# Side-chain swaps in a minibinder against a Streptomyces hydroxylase

The surface this binder covers is mostly helical, with exposed leucines, alanines and aromatic rings, a few charges, and loops at its edges. It belongs to an aKG-HExxH-type peptide beta-hydroxylase from Streptomyces, of which the sequence here may be one domain. The 65-residue binder meets it with two helices and a loop-like tail.

Target sequence: PRPVGGVLQGAYAHLALADLRARAALLPGLAPTARREALARRDSCLRQVARALAVLLESAELTPAGREFVIAMERHLAGLARPGGPDVTIGTASPVGDVR

Starting binder: SLFESAKKANDKQFKKIIKELKKHGESDEVVKKLKKIRKEALEKMKRIPEGGSKSFLLKEKKKKS

Backbone model:
Amino acid sequence: PRPVGGVLQGAYAHLALADLRARAALLPGLAPTARREALARRDSCLRQVARALAVLLESAELTPAGREFVIAMERHLAGLARPGGPDVTIGTASPVGDVR
Amino acid sequence: SLFESAKKANDKQFKKIIKELKKHGESDEVVKKLKKIRKEALEKMKRIPEGGSKSFLLKEKKKKS
Repeated sequence: PRPVGGVLQGAYAHLALADLRARAALLPGLAPTARREALARRDSCLRQVARALAVLLESAELTPAGREFVIAMERHLAGLARPGGPDVTIGTASPVGDVR
Repeated sequence: SLFESAKKANDKQFKKIIKELKKHGESDEVVKKLKKIRKEALEKMKRIPEGGSKSFLLKEKKKKS
């Protein structure tokens, strides 16, 4: 079994990588193949982070500050998973993204 | 710290991303933009509130027996 501290550290690091890949996918002039791959790698990192955060919350090993940290990571994660990328993560909950 | 560990992992993956972009015929300008984006992504991660070190975020198992 992996130590919880290692899980926490890995989740944070993968979230940072997902953020980087999401922003890289938005670069102008990026080849469509490179953009598709960057988005796929972002999604893979996001899945791993989501699983790790769930493990942490279920472990009962977090202090109140640790729980808040994990919740903040979950919010960051949700912003990266939105269509259009991280540039629209600012608390706008209105369903403008009802794209046809 | 969590941030320093994330920077190390990010640095390894960043080099892979640069190699991928160079294979797609990217310019040095794209590489420069990616470096800026990496810095911004890491700065956003620092904004996630934390109470200090990793040990402050996790319960201690037990003192001494």

All structures and binding outcomes here are computed predictions, not measurements. Each variant is built on, and compared with, the template: the best design so far.

## P49->L

Binder P49, in the second helix, rests against target A72. Predicted binding strength for the leucine variant is lower than for the template. Leucine reaches target Y12 and F69, but binder I48 loses target A72 and M73, which may outweigh the gain in this setting.

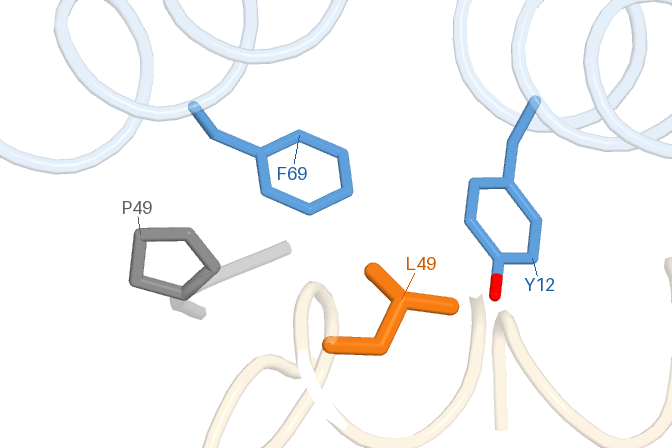
P49->L near target Y12 and F69, with the old binder overlaid on the new pose; old side chains are gray, new ones orange and target residues blue. Dashes in these pictures mark polar contacts in a single prediction; some don't hold up in repeat predictions, and the text doesn't count them.

## V30->I, I37->A and M45->Q

In the binder's second helix, V30 grazes target L27 and I37 touches target R23 and L27. M45 lies against target Y12, L15, A16 and H76. Carrying these swaps, the binder is predicted to bind better, and becomes the template.

I30 meets target L27 and L30, while A37 keeps only R23. Q45 gives up H76 but adds hydrogen bonds to the target backbone at Y12 and A16, and binder E40 gains a salt bridge with target R23. Extra nonpolar contact and a well-partnered amide could both help; no swap can be credited alone.

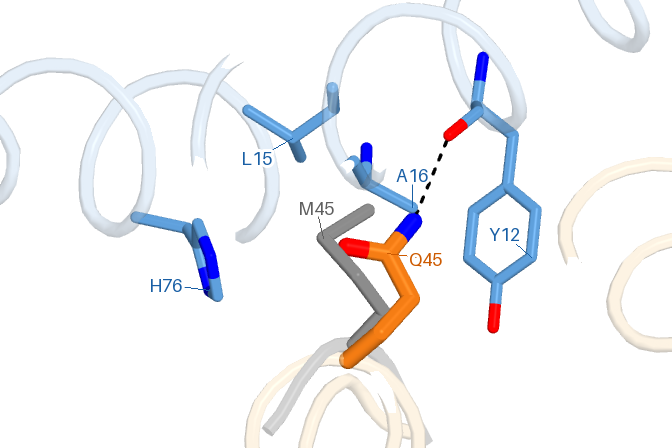
M45->Q with target Y12, L15, A16 and H76.

## K54->E

K54, in the binder's tail, touches target L8 and hydrogen-bonds to Q9. The swap is predicted to make the binder neither tighter nor looser, so the template stays. Glutamate only brushes target G5, L8 and Q9, suggesting that lysine's contacts contribute little.

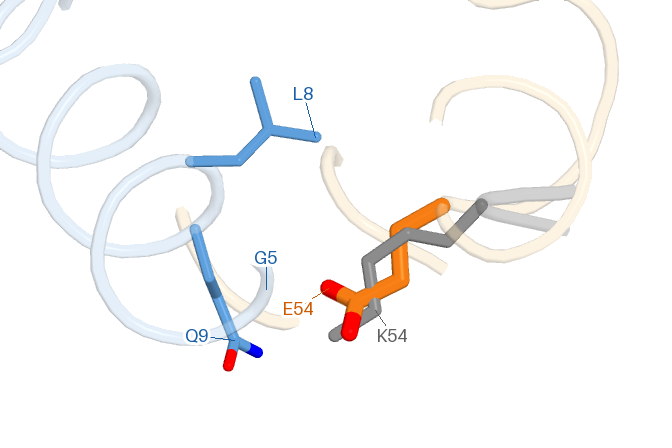
K54->E with target G5, L8 and Q9.

## Q13->E, E20->D and K59->V

In the binder's first helix, Q13 touches target L17 and hydrogen-bonds to R21, while E20 forms salt bridges with target R21 and R41. Tail residue K59 lies along target A60, E61 and L62. Given these swaps, the binder is expected to bind no differently, and they are dropped.

E13 gains a salt bridge to target R21 while the shorter D20 loses both, so the changes may cancel. V59 preserves the backbone hydrogen bond to target E61.

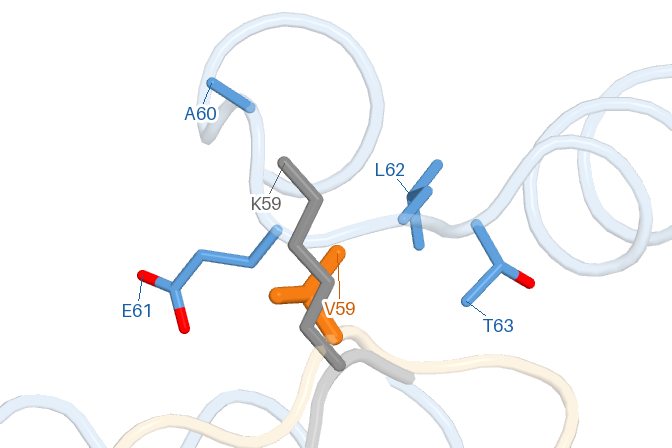
K59->V with target A60, E61, L62 and T63.

## K44->R, K54->N and L57->F

Binder K44 touches target H76 and sits near the like-charged R23. K54 contacts target L8 and Q9, and L57 nestles among target L8, A65, G66 and F69. With these swaps installed, the binder is expected to prove equivalent, leaving the template unchanged.

R44 pairs with target D19 but still faces R23, and N54 makes little contact. F57 retains leucine's partners and its backbone bonds to target T63, so this site apparently accepts either hydrophobe.

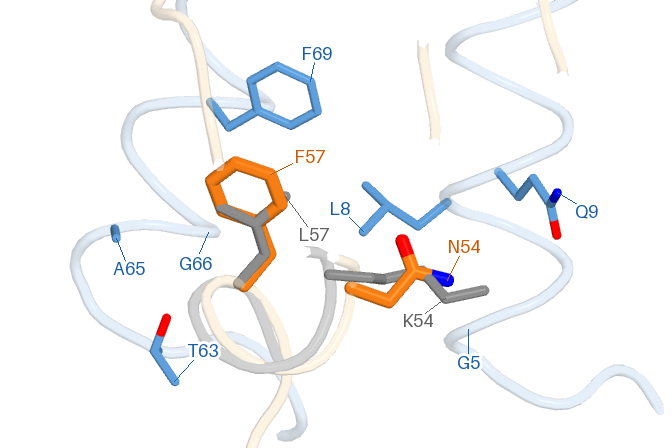
L57->F and K54->N with target G5, L8, Q9, T63, A65, G66 and F69.

## Q45->K

Binder Q45 fits against target Y12, L15 and A16, with hydrogen bonds to the target backbone. Once lysine is adopted, the binder is predicted to bind much more loosely. No reliable pose emerges. Uncharged methionine and glutamine both fit here, so burying a charge is the likely cost.

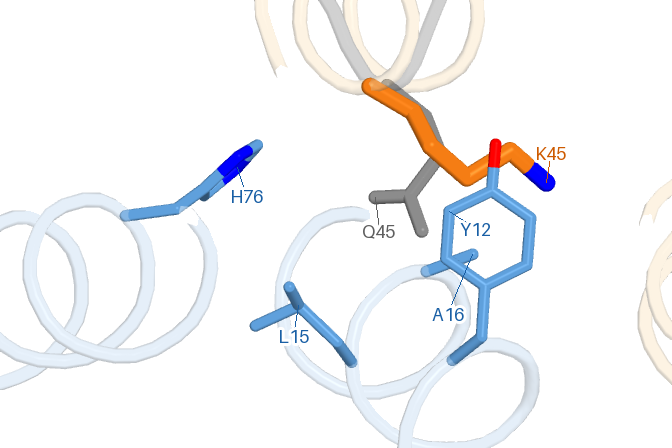
Q45->K with target Y12, L15, A16 and H76.

## I17->S

I17, in the binder's first helix, leans on target L20 and R21. Computed binding strength for the serine variant falls below the template's. Serine holds no lasting contact, probably being too short and polar to cover the target's leucine and the hydrocarbon stem of its arginine.

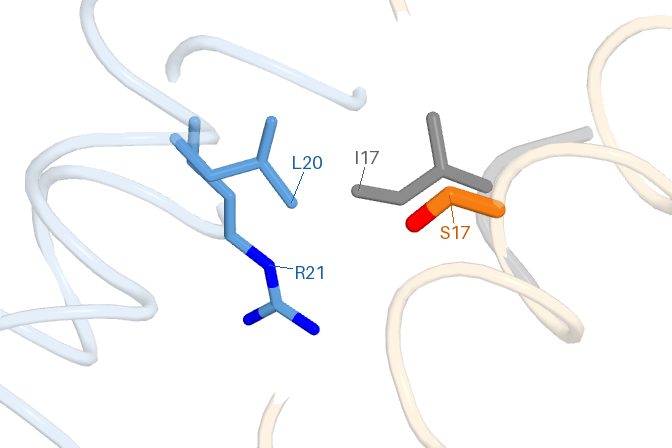
I17->S with target L20 and R21.

## A6->M

A6, also in the first helix, touches target Y12 and A13. Carrying methionine, the binder is predicted to bind better, and this variant becomes the template.

M6 keeps both contacts and extends to target A16, while binder L34 and R38 gain contact with target L20. The long, flexible side chain probably fills nonpolar space that alanine leaves empty.

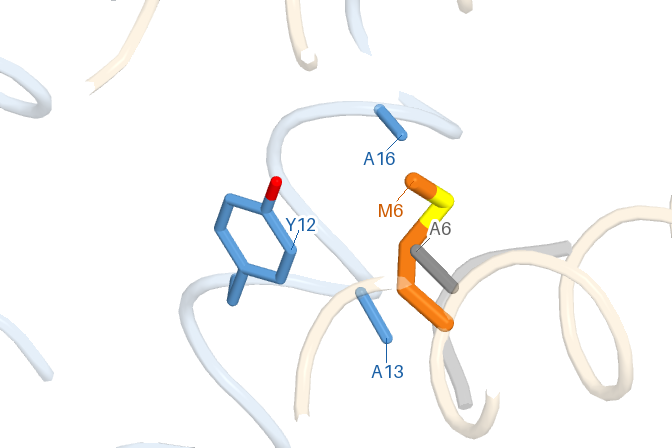
A6->M with target Y12, A13 and A16.

## K16->T, E40->F and I48->Y

Binder K16 has no stable target partner, E40 pairs with target R23, and I48 sits against target F69, M73 and H76. Together these swaps are predicted to make a far looser binder. The complex cannot be modelled confidently. Losing the salt bridge or crowding the site with tyrosine might be responsible.

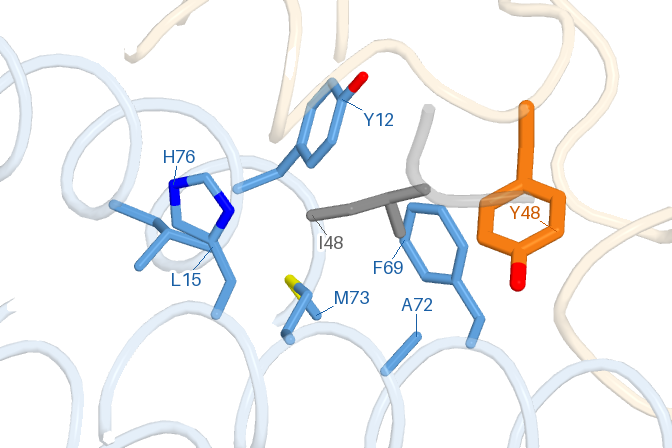
I48->Y, overlaid on the earlier design's pose, with target Y12, L15, F69, A72, M73 and H76.

## N10->Q, K16->H and E40->S

Binder N10 skims target A16, L17 and L20, K16 has no regular contact, and E40 bridges to target R23. Given these swaps, the binder is expected to bind much worse, and its placement becomes uncertain. Again the acid facing R23 is gone, a suggestive pattern, though position 16 also changes both times.

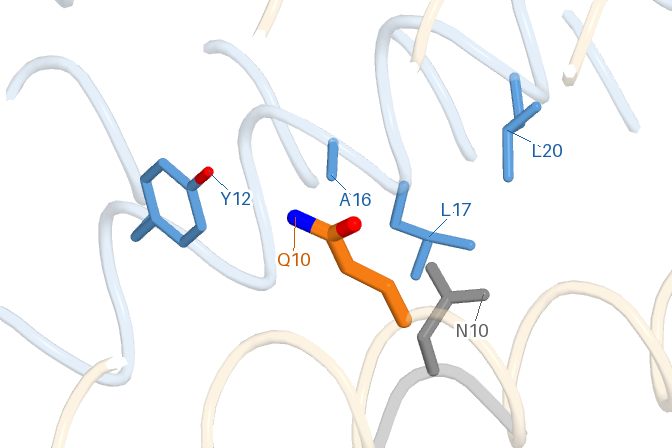
N10->Q with target Y12, A16, L17 and L20.

## A41->T

A41, in the binder's second helix, sits against target D19. With threonine installed, the binder is expected to prove far inferior. No dependable pose remains to inspect. Threonine branches close to the backbone, so it may wedge the helices apart; it also favors helix less than alanine does.

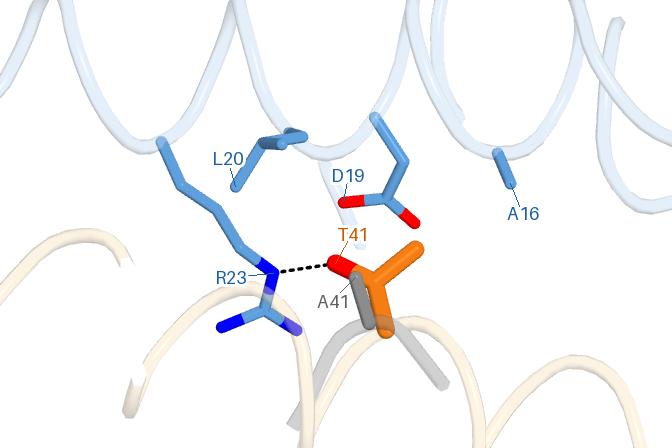
A41->T with target A16, D19, L20 and R23.

## R38->H, K44->R and K59->M

Binder R38 touches target L20, and K44 lies by target H76 and R23. K59 runs along the target loop from A60 to T63. Once these swaps are adopted, the binder is predicted to bind far more loosely, without a trustworthy pose.

Earlier neutral variants include K44->R and a different replacement of K59. Suspicion therefore leans toward H38, which lacks arginine's long stem, but the evidence is indirect.

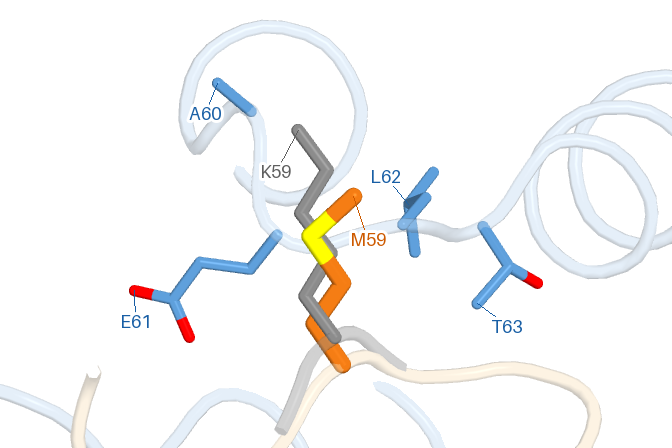
K59->M with target A60, E61, L62 and T63.

## L2->I, Q13->M and I48->L

Binder L2 contacts target L8, Q9, Y12 and F69. Q13 touches target L17, and I48 meets target F69, M73 and H76. Predicted binding strength for this variant is far below the template's.

I2 keeps only Y12 and F69, M13 stays on L17, and L48 shifts to Y12, A72 and M73. Binder F14 and L34 both lose target L20. Leucine and isoleucine differ only in branching, so shape may matter as much as hydrophobicity here.

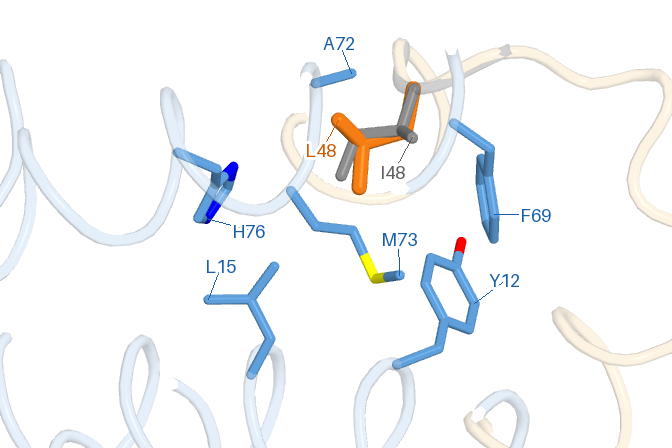
I48->L with target Y12, L15, F69, A72, M73 and H76.

## I30->V, K33->R and I48->E

Binder I30 and K33 lightly touch the target loop around L27, while I48 occupies the site by target F69, M73 and H76. Carrying these swaps, the binder is predicted to bind much worse and finds no convincing pose. The first two are conservative, so the likeliest cause is glutamate's charge on a largely nonpolar patch.

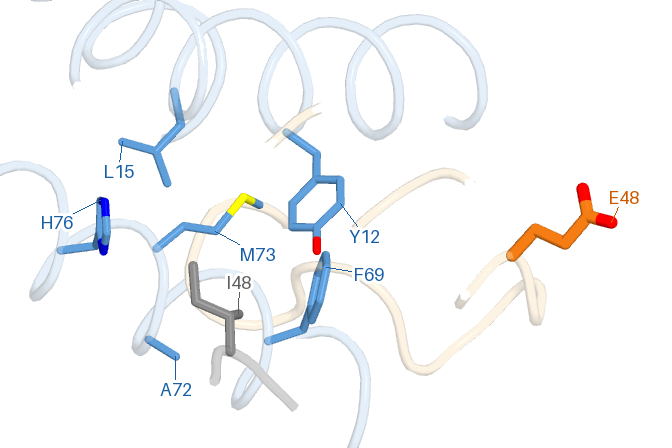
I48->E, overlaid on the earlier design's pose, with target Y12, L15, F69, A72, M73 and H76.

## L2->E, A9->S and K54->E

Binder L2 lies among target L8, Q9, Y12 and F69. A9 grazes target A13, and K54 touches target G5. These swaps are expected to make a much looser binder, whose position is unresolved. K54->E alone is neutral on an earlier template, pointing toward a charge beside the aromatic rings at position 2, although S9 may contribute.

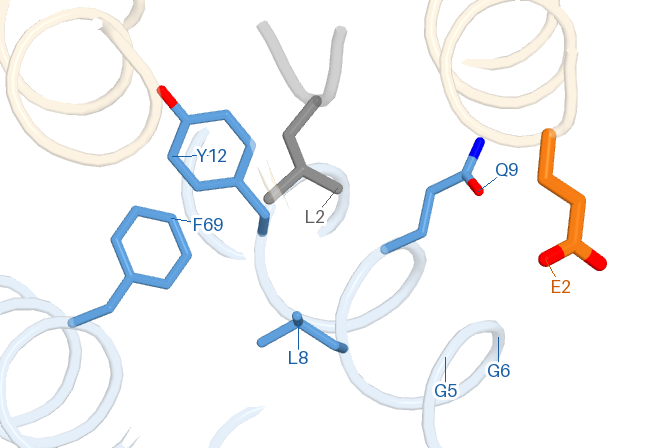
L2->E, overlaid on the earlier design's pose, with target G5, G6, L8, Q9, Y12 and F69.

## I17->M, K44->S and P49->L

Binder I17 rests on target L20 and R21, K44 touches target H76 near R23, and P49 just reaches target F69. Given these swaps, the binder is predicted to bind better, and it becomes the template.

M17 keeps isoleucine's partners. S44 hydrogen-bonds to target D19 and removes a positive charge near R23, plausibly easing repulsion. L49 settles against target F69, and this time binder I48 gains A72. P49->L is unfavorable alone in the starting design, so either its effect depends on context or the other swaps outweigh it.

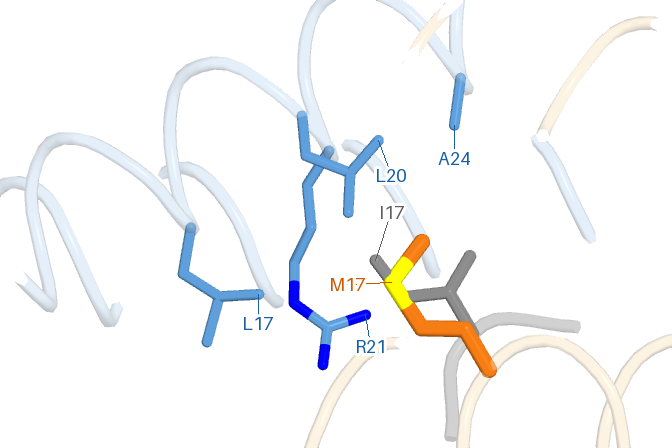
I17->M with target L17, L20, R21 and A24.

## F56->P

F56, in the binder's tail, hydrogen-bonds to target T63 through its backbone. With proline installed, the binder is expected to prove equivalent, so the template stays. That bond survives, suggesting the aromatic ring adds little.

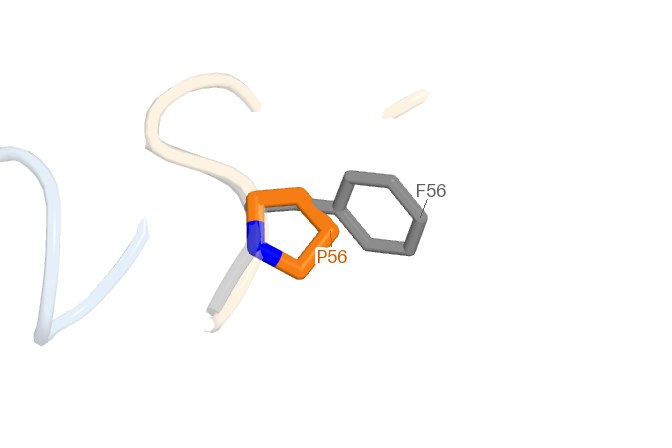
F56->P, with no target residue close enough to be drawn.

## The resulting design

The best design carries A6->M, I17->M, V30->I, I37->A, K44->S, M45->Q and P49->L. It is predicted to bind far better than the starting binder, with a confidently modelled interface.

Final binder: SLFESMKKANDKQFKKMIKELKKHGESDEIVKKLKKARKEALESQKRILEGGSKSFLLKEKKKKS

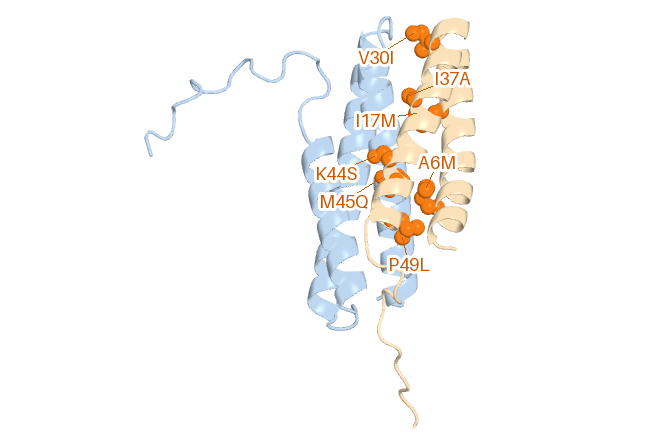
The whole final complex, with the target pale blue, the binder pale orange and side chains that differ from the start as orange spheres.

## What this target wants

The predictions favor nonpolar coverage of the target's helices: methionine at binder position 6 over target Y12, A13 and A16, and isoleucine or methionine at 17 over target L20 and R21. Around target F69 they favor keeping binder L2 and I48, though these are only changed alongside other swaps. Position 57 accepts leucine or phenylalanine, while the tail's backbone bonds to target E61 and T63.

Along the second helix they favor alanine at 41 and an uncharged side chain such as glutamine at 45. With less certainty, they support R38 against target L20, E40 facing target R23, and S44 beside target D19. Binder positions 54 and 56 appear permissive.

The clearest things to avoid are serine at 17, threonine at 41 and lysine at 45. Acids at 2 or 48, and reshaping those two side chains, also look risky.